The target is a four helix bundle suffix domain-containing protein from Prevotellaceae, or possibly one domain of it, and the binder is a 73-residue minibinder.

Target sequence: MNVLRRQPNWESLYFYQKSQVLYQLTFIFAKRYLKHGDRTIDQMVQAARSGKQNIVEGSADGVTSMEMEIKLMNVARSSIKELKEDYEDYLVSRQLKLWQKNHPRYARMIDFCKNHNKLEDYQPYFDKWNDEEMANIALSLCHFVDKMMTSYQQNLQKTFVEEGGIKERMTAARLGYRTNQKEEINRLQQENERLQKELEQLKNKKNN

Starting binder: QEMTPEELRELAKQNREEVLELMKNNPEFFKGMTPEDFERKFQGAFDYFRRNGVTDEEIAEFRKVFEEIAARQ

Predicted starting complex, target first:
Amino acid sequence: MNVLRRQPNWESLYFYQKSQVLYQLTFIFAKRYLKHGDRTIDQMVQAARSGKQNIVEGSADGVTSMEMEIKLMNVARSSIKELKEDYEDYLVSRQLKLWQKNHPRYARMIDFCKNHNKLEDYQPYFDKWNDEEMANIALSLCHFVDKMMTSYQQNLQKTFVEEGGIKERMTAARLGYRTNQKEEINRLQQENERLQKELEQLKNKKNN
Amino acid sequence: QEMTPEELRELAKQNREEVLELMKNNPEFFKGMTPEDFERKFQGAFDYFRRNGVTDEEIAEFRKVFEEIAARQ
């Protein structure tokens, strides 16, 4: 059980950082552009909060924590989809533009949101963006958070399969094969470290 | 293809059952977790459930299961 170095991994994840930006942007958007007492304010803010707070690193204790984390991440993705629909509904209801590839600012918006993860990168613009701009930025962030979570979840599921029937090994442990458990944990930790380095390299390539 | 509010509610009820089952089958996930830690980690899920028609009573089952797991620690 040598997992002290895995804390806190979620803060270094780019989709978690973007989800923090999305939450702050949504809070400001709702307060600024939705009327007082509007149920939509609470719904949008809670959807953004749910997305951020359900983004959790896997634990080092194996497949059981991995299943729970994957399920909580799926709940977070549902919240992000709800938030995306709320922003789209706002744009439609106010006859504002949903920016797509043919919009003159679309490519710059996508490039900005792809390459910036920190709240401090966005914060100077919160007072400068209008509601159409903020909604489209938020939609772009929803898109990137969801895509990055999908990739991360797929890597977690790949690690689960590659660890070759961890449930069978846990069943064997219940039958008294405890002596080999330490060696197996060490081997899995070395493989996890290798996969995490590979994931970080892939993230750095995507962000460049 | 948008989900209707009713479809979202049914999905949330299904997700609730699956999370409860995972809690019961994975007590190690909660080892060393205080009630405050539990509320913080599950706050987002509770917000999601509440928003999609899961009642506070149904959400309280998560706390009951956590307390049962903690009592066995």

The site is mostly helical. It includes a polar stretch around target Gln46, Ser50 and Asn54, the nonpolar side chains of Met68, Leu72 and Val75 with Lys71 beside them, and an acidic run from Glu82 to Asp89. Every structure and every effect on binding described here is computed, and none is measured. Each round makes one mutation in the baseline, the best binder so far.

Q: Does Lys41→Phe, in the binder's second helix, make binding tighter or looser than in the starting design?

A: Looser, by prediction. Lys41 has no steady contact with the target, yet with phenylalanine there the binder cannot be placed with confidence. Trading a charge for a large greasy ring may disturb the helix's surroundings, but the contacts do not explain the loss. We keep lysine.

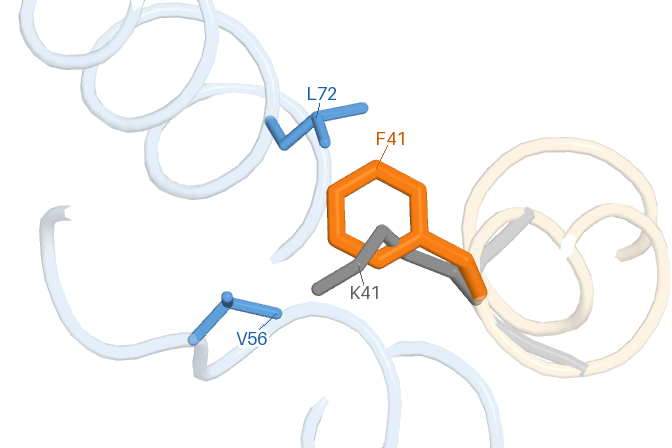
Lys41→Phe laid onto the earlier pose, with the old side chain in gray, the new one in orange, and target Val56 and Leu72 in blue. In every panel, a dashed line is a polar contact in that particular model; the text counts only contacts that most of the models share.

Q: Is Glu18→Ile, in the first helix, harmful or helpful to the complex?

A: Harmful, as modelled. Binder Glu18 lies against target Lys71 and forms a salt bridge with it. Isoleucine offers nonpolar surface but no charge, and no reliable complex emerges. The lost charge pair is the likely cause, and glutamate stays.

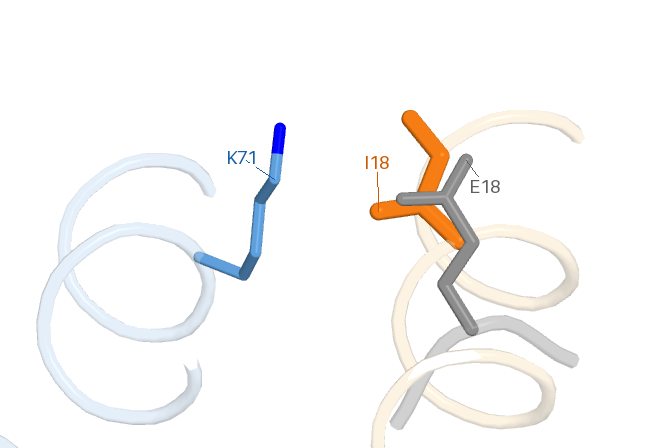
Glu18→Ile beside target Lys71.

Q: Briefly, what does Phe42→Tyr in the second helix do to binding?

A: It impairs predicted binding. Binder Phe42 rests on target Leu72, one hydrophobic side chain against another, and with tyrosine the binding arrangement becomes uncertain. The only addition is a hydroxyl, which may be costly to bury without a hydrogen-bond partner. The baseline stands.

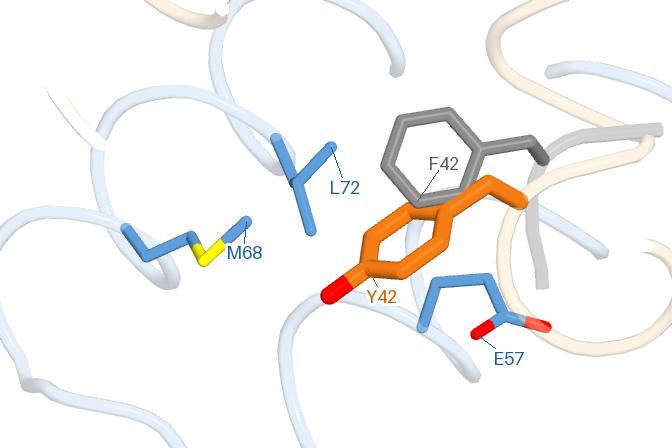
Phe42→Tyr with target Glu57, Met68 and Leu72.

Q: Would Leu22→Arg, in the first helix, hold the target more tightly or more loosely?

A: More loosely, the prediction says. Binder Leu22 touches target Glu67, Met68 and Lys71, whereas the arginine variant finds no convincing position. Arginine could in principle pair with Glu67, but it is long and brings positive charge near Lys71, so crowding or repulsion may dominate. We set it aside.

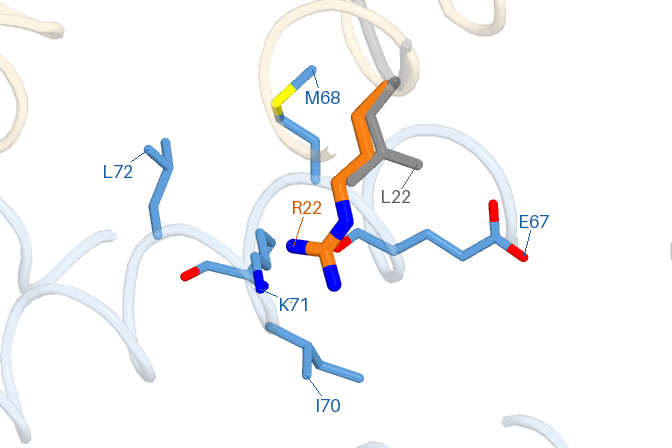
Leu22→Arg laid onto the earlier pose, near target Glu67, Met68 and Lys71.

Q: Does Phe42→Ile help the complex or harm it?

A: It harms the computed complex. The binder's ring gives way to a smaller, branched side chain, and the model can no longer dock the binder reliably. Isoleucine is hydrophobic too, so the fit against target Leu72 seems to depend on shape as well. Phenylalanine remains.

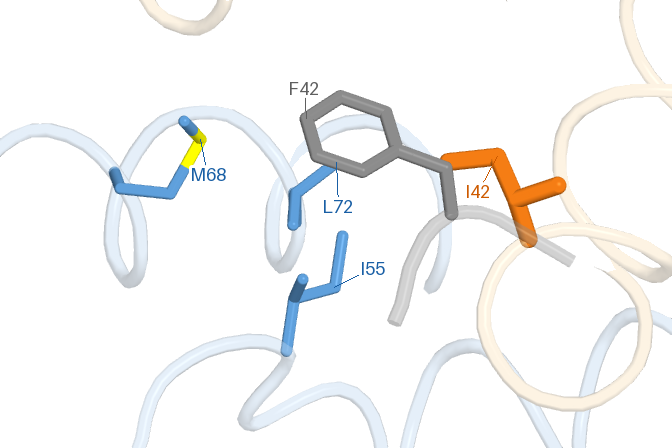
Phe42→Ile with target Ile55, Met68 and Leu72.

Q: In short, how does Asn15→Leu in the first helix affect binding?

A: It is predicted to weaken it. Binder Asn15 leans on target Lys71 and hydrogen-bonds to it. Leucine is similar in size but its side chain cannot make that bond, and the variant has no well-defined placement. A polar group appears to suit this position, and we retain asparagine.

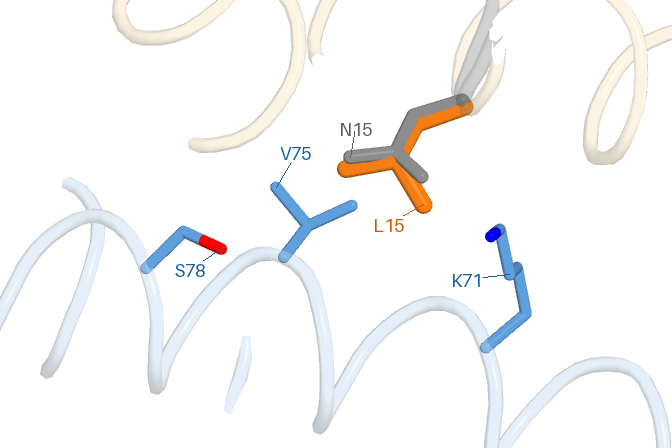
Asn15→Leu laid onto the earlier pose, with target Lys71, Val75 and Ser78.

Q: With Glu2→His, in the loop at the binder's amino terminus, is binding tighter or looser?

A: Tighter, as computed. Binder Glu2 puts a negative charge close to target Glu85 and Asp89, both negative themselves. Histidine instead settles against Glu85 and hydrogen-bonds to Asp89. The gain plausibly comes from removing repulsion while adding a hydrogen-bond donor, though this round cannot separate the two. His2 enters the baseline.

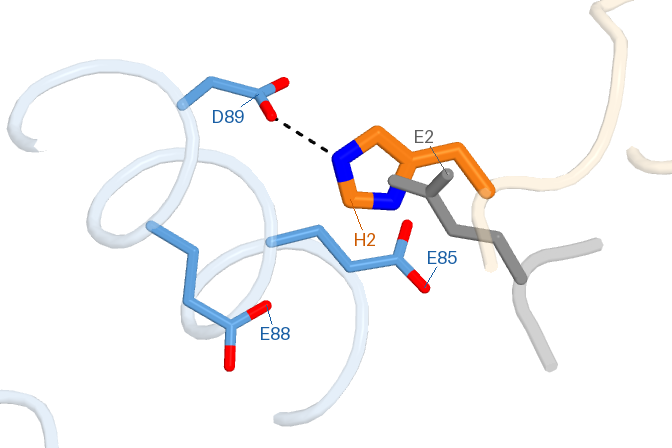
Glu2→His with target Glu85, Glu88 and Asp89.

Q: Is Phe29→Ser, in the loop between the binder's first two helices, helpful or harmful?

A: Harmful, in the prediction. Binder Phe29 covers target Ser65 and Met68, while serine only grazes Thr64 and Ser65. Elsewhere, binder His2 shifts from target Glu85 and Asp89 to Glu88, binder Met3 meets target Lys81, and binder Asn15 loses its hydrogen bond to Lys71. Losing the ring's broad surface is the simplest explanation, and Phe29 stays.

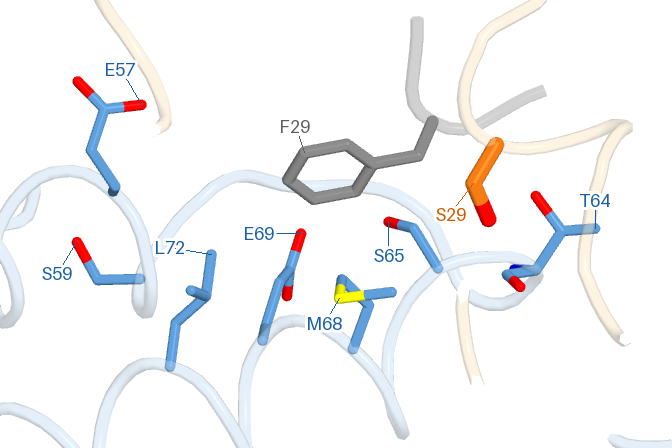
Phe29→Ser near target Thr64, Ser65 and Met68.

Q: Briefly, Phe42→Met and binding?

A: It greatly impairs modelled binding. Where the binder's phenylalanine meets target Leu72, methionine yields no trustworthy complex. A flexible nonpolar chain apparently cannot stand in for a flat, rigid ring. The baseline is unchanged.

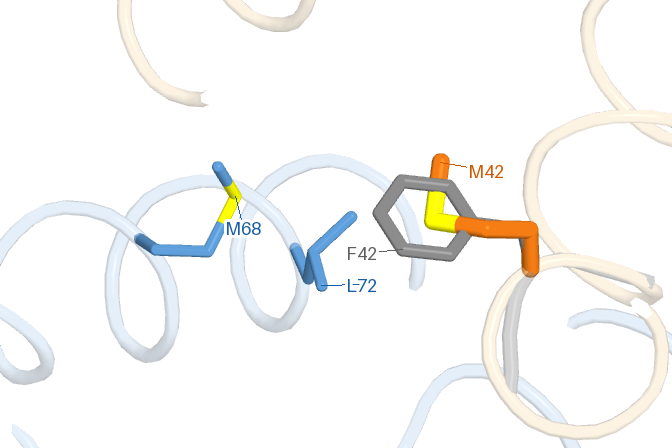
Phe42→Met laid onto the earlier pose, with target Met68 and Leu72.

Q: Does Met23→Ile, in the first helix, tighten or loosen the binder's hold?

A: Neither; it is expected to bind about as well. Binder Met23 sits against target Met68, which isoleucine scarcely reaches. Binder Asn15 also leaves target Lys71, binder His2 moves its hydrogen bond from Asp89 to Glu85, and binder Met3 gains contacts with target Lys81 and Glu85. These gains and losses may cancel. We continue with methionine.

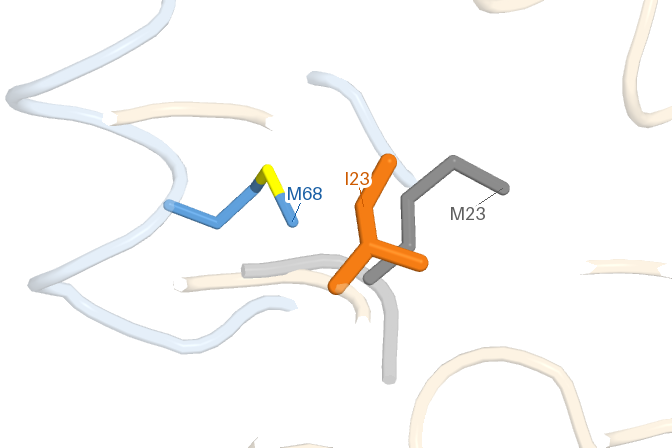
Met23→Ile beside target Met68.

Q: Is Leu11→Lys, also in the first helix, good or bad for the complex?

A: Good, according to the model. Neither side chain makes a lasting contact with the target, so the contacts do not explain it. Lysine might suit a solvent-facing position, or its charge might favor approach to the target's acidic run, but both ideas are conjecture. Lys11 joins His2 in the baseline.

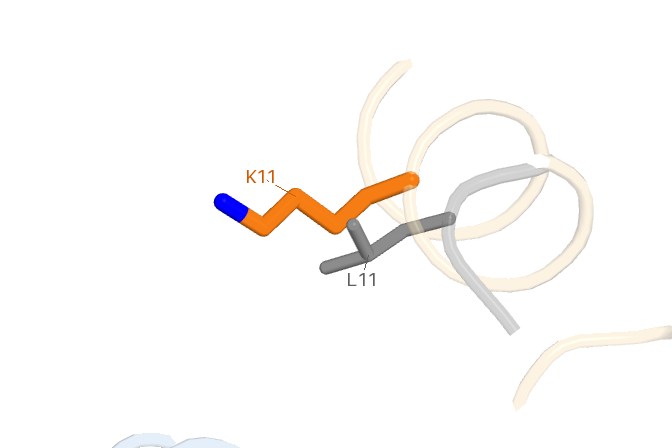
Leu11→Lys, with no target residue close enough to be drawn.

Q: What does Phe29→Leu do to binding?

A: It sharply weakens predicted binding. In this baseline, binder Phe29 reaches target Ser65, Met68, Glu69 and Leu72. With leucine, the binder's position on the target is unresolved. Since leucine is also nonpolar, the breadth and flatness of the ring probably matter. We keep phenylalanine.

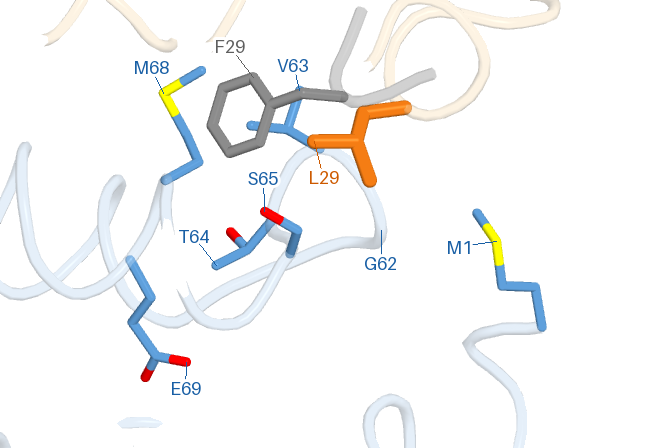
Phe29→Leu near target Thr64, Ser65, Met68 and Glu69.

Q: With His2 and Lys11 in place, does Phe42→Tyr bind more tightly or more loosely than the baseline?

A: Far more loosely, by prediction. Binder Phe42 now contacts both Met68 and Leu72 of the target, and tyrosine again leaves the complex ill-defined. A loss in two backgrounds strengthens the inference that this nonpolar spot has no place for a hydroxyl. Phe42 stays.

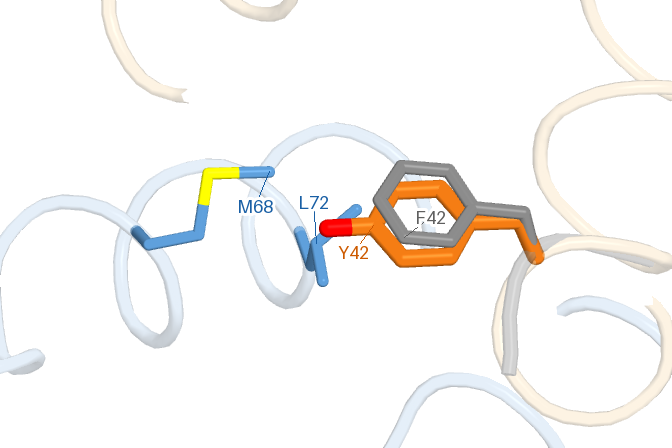
Phe42→Tyr laid onto the earlier pose, beside target Met68 and Leu72.

Q: Is Leu22→Ala harmful or helpful?

A: Very helpful, as computed. In the current baseline, binder Leu22 touches only target Lys71, yet the smaller alanine touches Glu67, Met68 and Lys71. Binder His2 gains a hydrogen bond to target Glu85, and binder Met3 comes to rest on Lys81 and Glu85. Hydrogen bonds from binder Asn15 to target Lys71 and from binder Arg51 to target Ser79 are lost.

A methyl group may let the first helix sit closer to the target, which would also fit the poor showing of bulky arginine here. Alanine's strong preference for helices may contribute. Ala22 is carried forward.

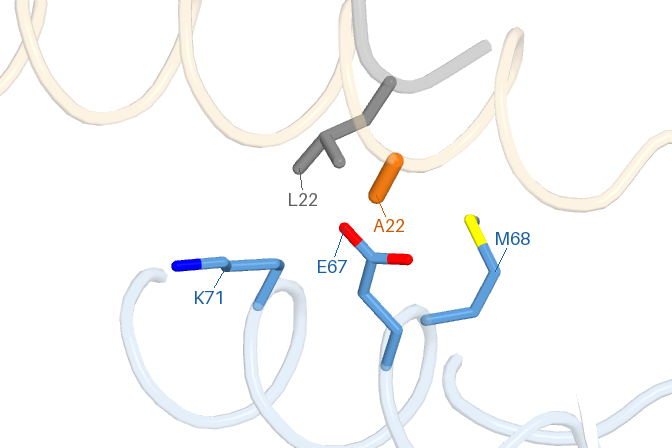
Leu22→Ala with target Glu67, Met68 and Lys71.

Q: Briefly, what of Tyr48→Asn in the second helix?

A: Little effect on predicted binding. Binder Tyr48 lies across target Val75, Ser78 and Ser79. Asparagine keeps the Val75 contact and hydrogen-bonds to Ser79 and Glu82. Among other shifts, binder Phe49 reaches target Val75, while binder His2 loses its bond to Glu85. New polar contacts and a neighbor's packing may make up for the ring. The baseline keeps tyrosine.

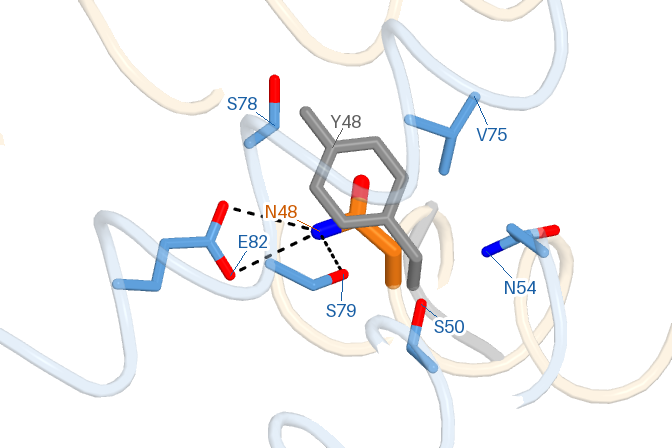
Tyr48→Asn near target Val75, Ser78, Ser79 and Glu82.

Q: Does Phe29→Tyr give tighter or looser binding?

A: Neither; modelled binding is about the same. Binder Phe29 now spreads over target Gly58, Ser59, Ala60, Thr64, Ser65 and Met68, and tyrosine keeps Ser65 and Met68. Binder Lys41 gains a salt bridge with target Glu57, while hydrogen bonds from binder Gly44 to Glu57 and from binder Arg51 to the backbone of Gln46 disappear. Taken with serine and leucine, this suggests that the aromatic ring is what counts here and that a hydroxyl is tolerated. Phenylalanine remains.

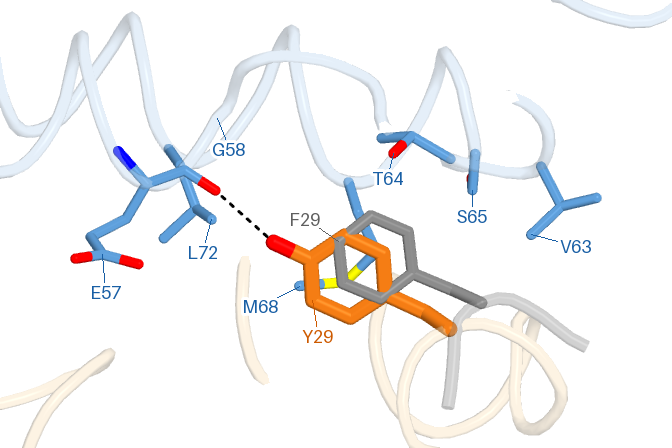
Phe29→Tyr near target Glu57, Gly58, Thr64, Ser65 and Met68.

The best design of the series carries Glu2→His, Leu11→Lys and Leu22→Ala. It is predicted to bind far better than the starting binder, and its interface is modelled with confidence.

Final binder: QHMTPEELREKAKQNREEVLEAMKNNPEFFKGMTPEDFERKFQGAFDYFRRNGVTDEEIAEFRKVFEEIAARQ

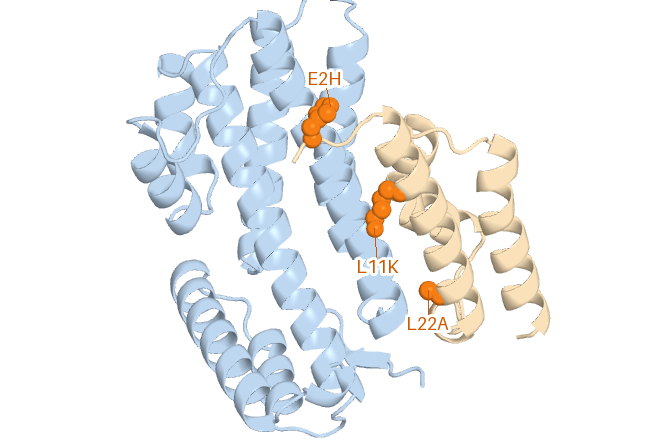
The whole final complex, with the target in pale blue, the binder in pale orange, and the side chains that differ from the start as orange spheres.

What, then, does this target want? The predictions favor aromatic rings against its Met68 and Leu72 patch. Binder position 42 does best with phenylalanine, ahead of tyrosine, isoleucine and methionine, while position 29 accepts phenylalanine or tyrosine but suffers with serine or leucine. Along the first helix, they favor small alanine at 22, glutamate at 18 to pair with target Lys71, and polar asparagine at 15, which in the final complex hydrogen-bonds to target Ser78. Near the target's acidic run, they prefer histidine to glutamate at binder position 2.

Lysine is favored over the nonpolar alternatives tried at binder positions 11 and 41, for reasons the contacts leave open. Position 23 tolerates isoleucine and position 48 tolerates asparagine. Binder Arg51 and Asn52 engage target Glu82, and the backbone of binder Gly44 and Ala45 bonds to the target's polar stretch, though no mutation tests their importance. The predictions argue against negative charge facing the acidic run, bulk at binder position 22, nonpolar replacements at 15 and 18, and giving up the ring at either 29 or 42.